Q: The target is a bacterial phosphoesterase, possibly a single domain of it: MTRLFITADIHGSLNTWMTIKGLMKPADCLVIAGDLFDTRYGNYSHTDFQPEFIKEDIQKLSQKVYYVYGNCDVPSFFPGYGSTLGFTTLGKNIFLHHGHGTPPIPENTDVIISGHTHCCCLEKKGAQVFMNPGSLTNPRNNVYTYGIIDKFKAEIWDLKTGRSLGAMDL
The starting binder is a nanobody: QVQLVESGGGLVQPGRSLRLSCAASGYTSSIVYAAWYRQAPGKQRELVASIIRNGDTYYADSVKGRFTISRDNGKNTVYLQMNSLKPEDTAVYYCNVNPNLYWGQGTQVTVSS

Predicted structure:
Amino acid sequence: MTRLFITADIHGSLNTWMTIKGLMKPADCLVIAGDLFDTRYGNYSHTDFQPEFIKEDIQKLSQKVYYVYGNCDVPSFFPGYGSTLGFTTLGKNIFLHHGHGTPPIPENTDVIISGHTHCCCLEKKGAQVFMNPGSLTNPRNNVYTYGIIDKFKAEIWDLKTGRSLGAMDL
Amino acid sequence: QVQLVESGGGLVQPGRSLRLSCAASGYTSSIVYAAWYRQAPGKQRELVASIIRNGDTYYADSVKGRFTISRDNGKNTVYLQMNSLKPEDTAVYYCNVNPNLYWGQGTQVTVSS
């Protein structure tokens, strides 16, 4: 069964990147809502900050990757992407952005995915589902989370407990 | 309660080998990521090697080709095989599983003639 593995705000962390790969299943698509690398502000003296390794490794993934730049990313470091992305999968129209701006949401969008706040969120507003997966690197609420979306539901998962924190039917 | 216990450290001559073990107990979730870090006196703790559930690995440039990380699926144990040891490998070695969550107490490795 195809799933979307949803993450954001990795900020060049090698151990977060490796953890994400360990959590993913072969049939997953990877969705990254910005601030993957953070080459604008990242600390190269910190041994866990490895944006070049992540850039090389993500290009070797067999899984499909949906990615948008965050405010801490430098586009020339990893070119070919934008600040927003609309796509259709699992029979749903999905809009991906980082959340540091207020881009117009396309009509007929079913799911809106963002990051930036480093705090997970899963809400339904009318017919639309809003998801922020939080951060596996430096969550502001000290809860290390990621999102999973399949055909039937959107969920936020807690890394520490291995349990769902909540779900929304799609 | 998750506990990590490192073992296998010691004093060895340059060029020799050591094998470190990290035994995890009380762990109810599967280990998706495990790593060895090291910290020499007066230095920052640095990542040495890591391994994820599907077998993919990472090695710091300073140990690539000499060190091998592995895991035993049946025992919740992570290993670091350290070959061709050099004096600059002297450090306390720490096991880490599921990053930023669980750490061991450390085991001393000293490489000296």
Where do they meet?

A: On a helical surface that includes the target's Leu14, Asn15, Met18, Thr19, Lys21, Gly22, Leu23 and Phe53, and on loops carrying its Thr47, Tyr144, Leu159 and Lys160. Numbering is sequential along each chain, not by antibody convention. All structures and outcomes here are a model's predictions, plausible but unconfirmed by measurement.

Q: What happens to binding with tryptophan in place of the binder's Tyr33, valine in place of Ile52 and lysine in place of Arg53?

A: It likely goes down. Tyr33 in CDR1 rests against the target's Asn15, Met18 and Thr19. In CDR2, Ile52 covers target Met18, Lys21 and Gly22, and Arg53 hydrogen-bonds to the Gly22 backbone. The variant has no reliable pose, so the cause is unclear.

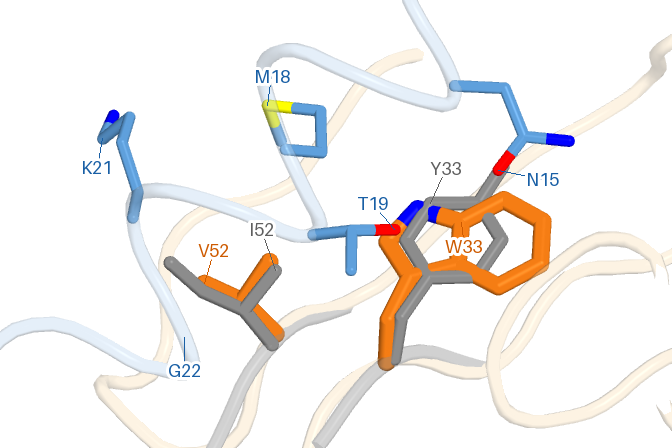
Tryptophan in place of Tyr33 and valine in place of Ile52 near target Asn15, Met18 and Lys21, with old side chains gray, new ones orange and target residues blue. Throughout, dashed lines are the polar contacts of just the one model drawn; only those that persist from model to model count as bonds in the text.

Q: Compare the parent sequence, meaning the best so far, with a variant carrying leucine in place of Val32 and valine in place of Ile52. Which binds more tightly?

A: The parent sequence, by a wide predicted margin. Its Val32, in CDR1, touches the target's Leu23. Both replacements stay hydrophobic, yet the model cannot place the variant with confidence. Shape may matter here as well as greasiness.

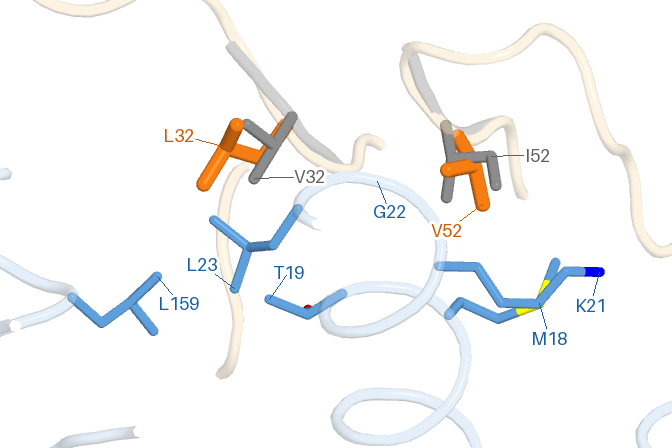
Leucine in place of Val32 and valine in place of Ile52, near target Met18, Gly22 and Leu23.

Q: Do leucine in place of Tyr58 and leucine in place of Asn100 make the binder stickier?

A: Yes, predicted stickier, and this becomes the parent sequence. Leu58 in CDR2 keeps the tyrosine's contacts with target Leu14 and Phe53, hydrophobic partners that plausibly suit it. Leu100 in CDR3 makes no lasting contact, where asparagine grazed the target. In the framework, Arg45 gains a backbone hydrogen bond to target Thr47, while Tyr37 loses its bond to target Asn15. Neither replacement can be credited alone.

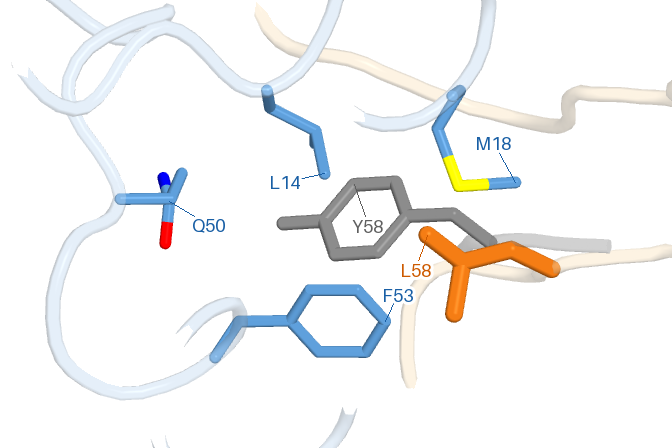
Leucine in place of Tyr58, near target Leu14 and Phe53.

Q: Is a variant with proline in place of Tyr27 and valine in place of Pro99 better, worse or the same?

A: Better in the predictions, so both carry forward. Position 27 has no steady contact either way. Val99 in CDR3 keeps proline's contact with target Leu159, leans on Thr19, and adds backbone hydrogen bonds to Asn15 and Thr19. Valine has the backbone NH that proline lacks, which may help. The binder's Tyr37 also regains its bond.

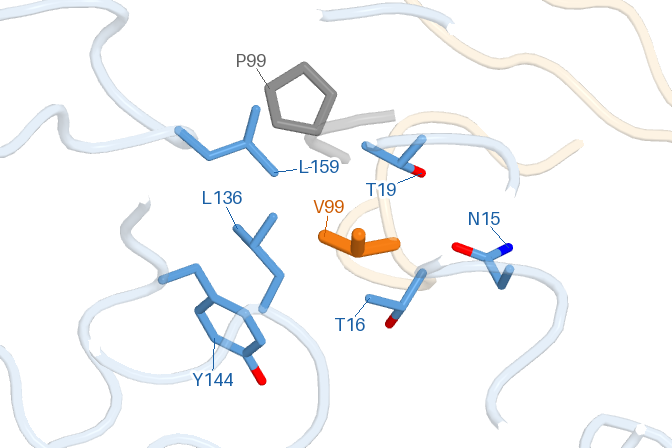
Valine in place of Pro99 near target Asn15, Thr19 and Leu159, with the old binder laid onto the new pose.

Q: Would it bind better or worse with glycine in place of Ser29 and glutamate in place of Leu101?

A: Worse, the model suggests. Leu101 in CDR3 lies against the target's Tyr144 and Lys160, whereas glutamate only brushes Asn142 and Tyr144. Position 29 in CDR1 touches lightly either way. Trading packing for a charge without a partner may be the cost.

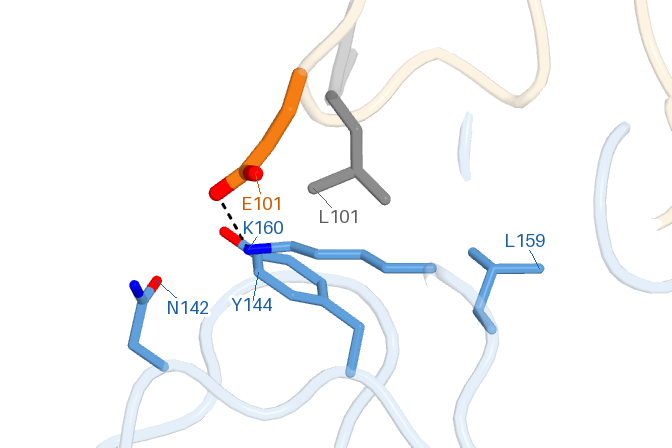
Glutamate in place of Leu101, near target Asn142, Tyr144 and Lys160.

Q: What happens with phenylalanine in place of Thr28 and glutamate in place of Leu101?

A: Binding likely drops sharply. Phe28 just reaches the target's Lys160, where threonine had no steady contact. Glu101 hydrogen-bonds to target Tyr144, which apparently does not make up for leucine's lost packing.

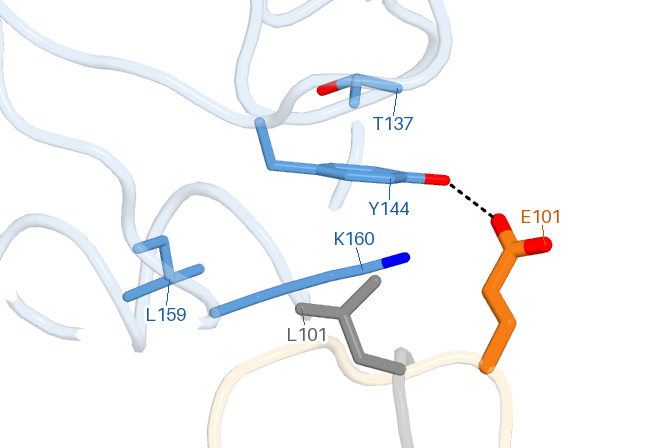
Glutamate in place of Leu101, near target Tyr144 and Lys160.

Q: Which binds more tightly, the parent sequence or a variant with valine in place of Ser50 and tyrosine in place of Ile52?

A: The parent sequence is expected to, by far. Ser50 in CDR2 skims the target's Met18, and Ile52 sits against Met18 and Lys21. Larger side chains could crowd that helix, but the variant's pose is too uncertain to tell.

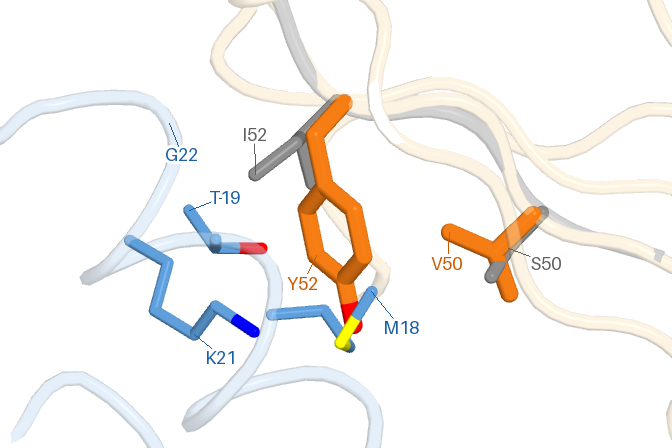
Valine in place of Ser50 and tyrosine in place of Ile52 near target Met18 and Lys21, with the variant laid onto the earlier design's pose.

Q: Do threonine in place of Ser29 and tyrosine in place of Ser50 make it stickier?

A: No, much less sticky by prediction. Both turn glancing contacts into firmer ones, Thr29 with target Leu159 and Tyr50 with target Met18. However, the binder's Leu58 loses target Leu14 and its Leu101 loses target Tyr144. The added bulk may shift the binder off those contacts.

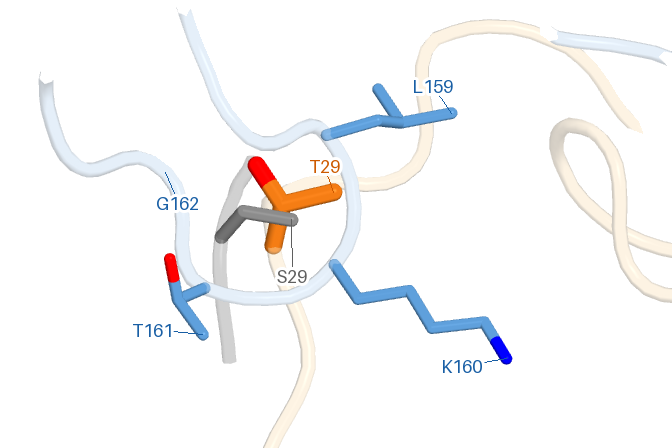
Threonine in place of Ser29, near target Leu159 and Lys160.

Q: Is it better, worse or the same with threonine in place of Val32 and valine in place of Ile52?

A: Predicted to be worse. Thr32 still meets target Gly22 and Leu23, Val52 still meets target Met18 and Lys21, and the binder's Asp56 gains a salt bridge to Lys21. The contacts do not explain the decline, though both replacements reduce hydrophobic surface.

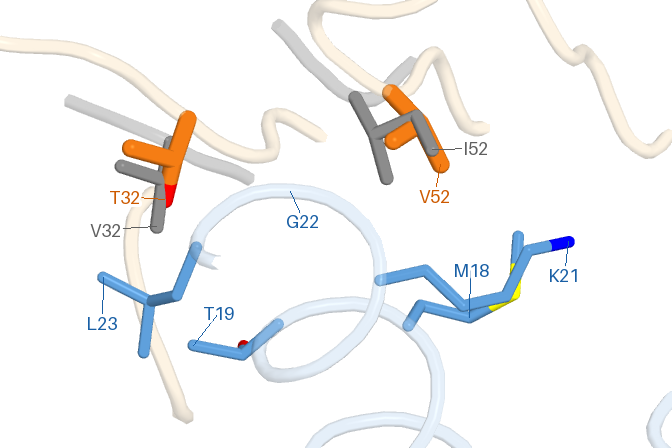
Threonine in place of Val32 and valine in place of Ile52, near target Met18, Lys21 and Leu23.

Q: Would it bind better or worse after isoleucine in place of Val32 and proline in place of Val99?

A: Worse, by the model's estimate. Ile32 keeps valine's contacts with target Gly22 and Leu23. Pro99 retains target Leu159 but gives up the backbone hydrogen bonds to Asn15 and Thr19, the likelier cause.

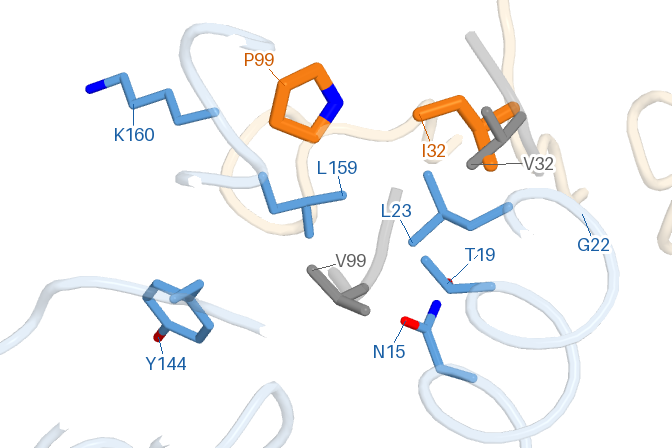
Isoleucine in place of Val32 and proline in place of Val99, near target Asn15, Thr19 and Leu23.

Q: What happens with phenylalanine in place of Leu58 and proline in place of Val99?

A: Binding likely weakens. Phe58 keeps target Leu14 and Phe53 and adds Gln50. Pro99 touches target Asn15 and Thr19 but again lacks the backbone bonds, and the binder's Arg45 and Arg53 lose their hydrogen bonds too. Proline is the shared suspect, although it is never tested alone.

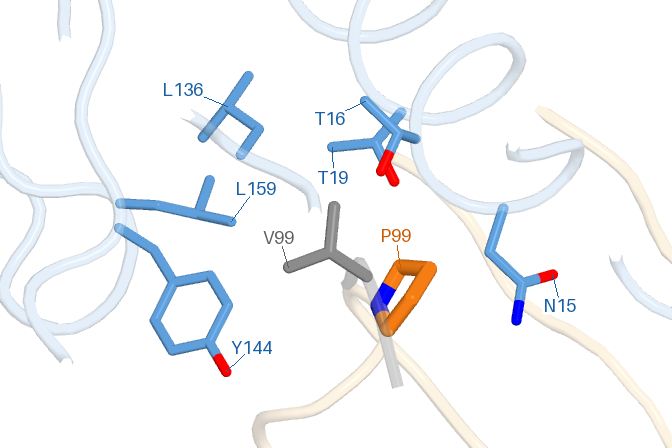
Proline in place of Val99, near target Asn15, Thr19 and Leu159.

Q: Take phenylalanine in place of Thr28, arginine in place of Ser30 and glutamate in place of Leu101. Which binds more tightly, variant or parent sequence?

A: The parent sequence, with a large predicted lead. Phe28 only grazes target Lys160, and position 30 finds no steady partner either way. Glu101 touches and hydrogen-bonds to target Tyr144 but loses leucine's contact with Lys160, so its charge seems to remain unpaired.

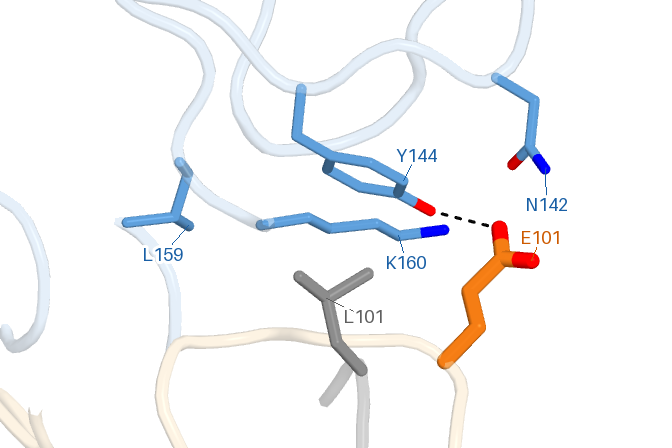
Glutamate in place of Leu101, near target Asn142, Tyr144 and Lys160.

Q: Do serine in place of Arg53 and leucine in place of Asn98 make it stickier?

A: Yes, it is modelled as stickier, and becomes the parent sequence. Ser53 keeps the hydrogen bond to the target's Gly22 backbone, so that bond needs no long, charged side chain. Leu98 in CDR3 settles against target Leu159, which asparagine only skimmed, a plausible hydrophobic gain. The binder's Ser30 also bonds to the Leu159 backbone.

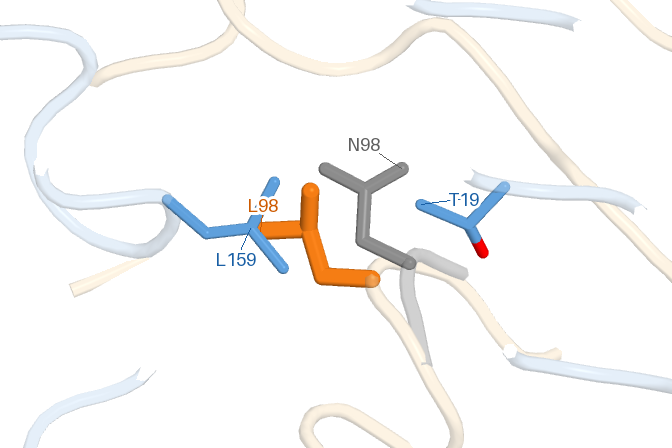
Leucine in place of Asn98, near target Thr19 and Leu159.

Q: Is it better, worse or the same with phenylalanine in place of Thr28, glycine in place of Ser29 and glutamate in place of Leu101?

A: Better, as computed, and all three carry forward. Glu101 now trades leucine's packing for a salt bridge with target Lys160. Gly29, where serine had no steady contact, bonds backbone to backbone with that lysine, and Phe28 brushes it. The binder's Leu98 gains a backbone bond to target Asn15, while its Ser30 and Tyr37 lose their bonds.

Each replacement appeared earlier in losing variants, but never all together or with Ser53 and Leu98. Glutamate seems to pay off only when its surroundings let it pair with the lysine.

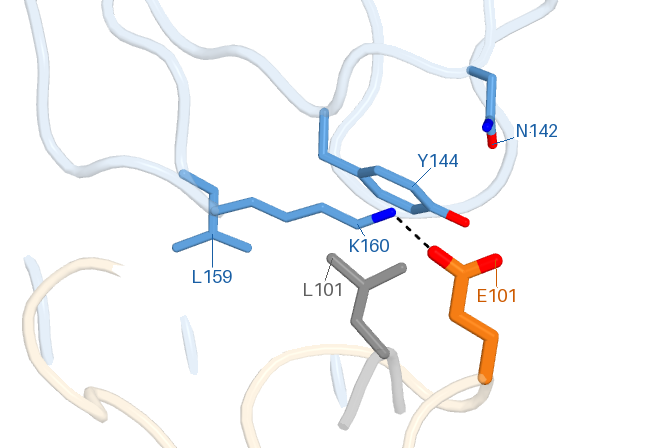
Glutamate in place of Leu101, near target Tyr144, Leu159 and Lys160.

Q: Would it bind better or worse after tyrosine in place of Ile52 and serine in place of Leu100?

A: Far worse, the predictions say. In the parent sequence, Ile52 covers target Met18, Lys21 and Gly22, and Leu100 now touches target Asn15 and Asp48. No dependable pose emerges, as with the earlier Tyr52 variant. The ring may be too large, though losing leucine could contribute.

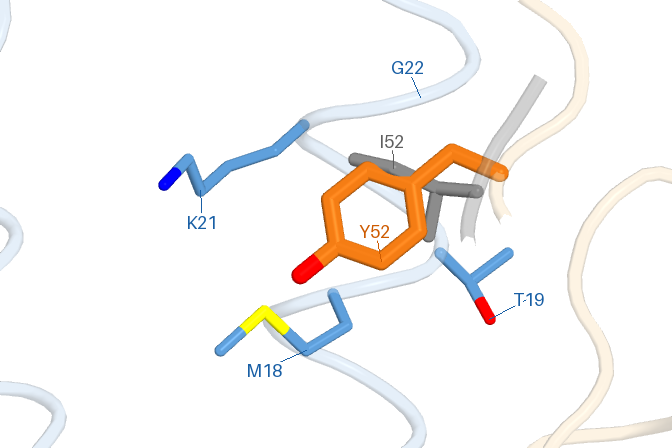
Tyrosine in place of Ile52, near target Met18, Lys21 and Gly22.

Q: Which design is best overall?

A: The one that adds Phe28, Gly29 and Glu101 to Pro27, Ser53, Leu58, Leu98, Val99 and Leu100. It has a confidently modelled interface and is predicted to bind far better than the start.
Its sequence is: QVQLVESGGGLVQPGRSLRLSCAASGPFGSIVYAAWYRQAPGKQRELVASIISNGDTLYADSVKGRFTISRDNGKNTVYLQMNSLKPEDTAVYYCNVLVLEYWGQGTQVTVSS

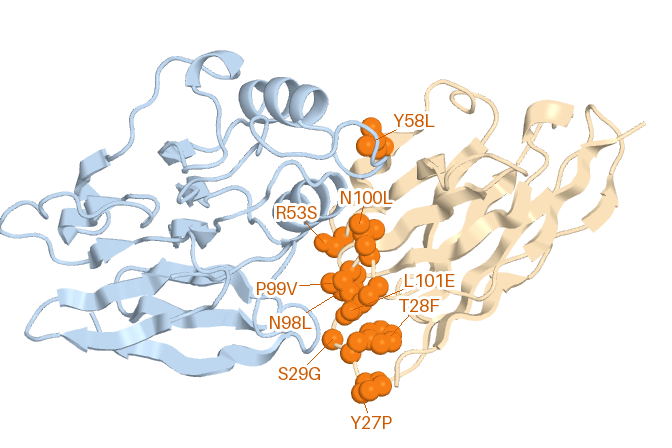
The whole final complex, with the target pale blue, the binder pale orange and side chains that differ from the start as orange spheres.

Q: What does this target want from a binder?

A: On the helical surface, the predictions favor a hydrophobic cover: binder Val32 on target Leu23, Tyr33 and Ile52 on Met18, and Leu58 on Leu14 and Phe53. Serine at binder position 53 suffices to hydrogen-bond to target Gly22.

Toward the loops, they favor binder Leu98 against target Leu159, Val99 against Tyr144 and Lys160, and Leu100 by Asn15 and Asp48. Backbone bonds from binder Gly29, Arg45 and Leu98 and the salt bridge from Glu101 to target Lys160 supply the polar links.

They disfavor proline at binder position 99, larger residues at 50, and a Glu101 that cannot pair with the lysine. Every variant altering Val32 or Ile52 also fares worse. Since replacements always come in groups, these preferences are inferences.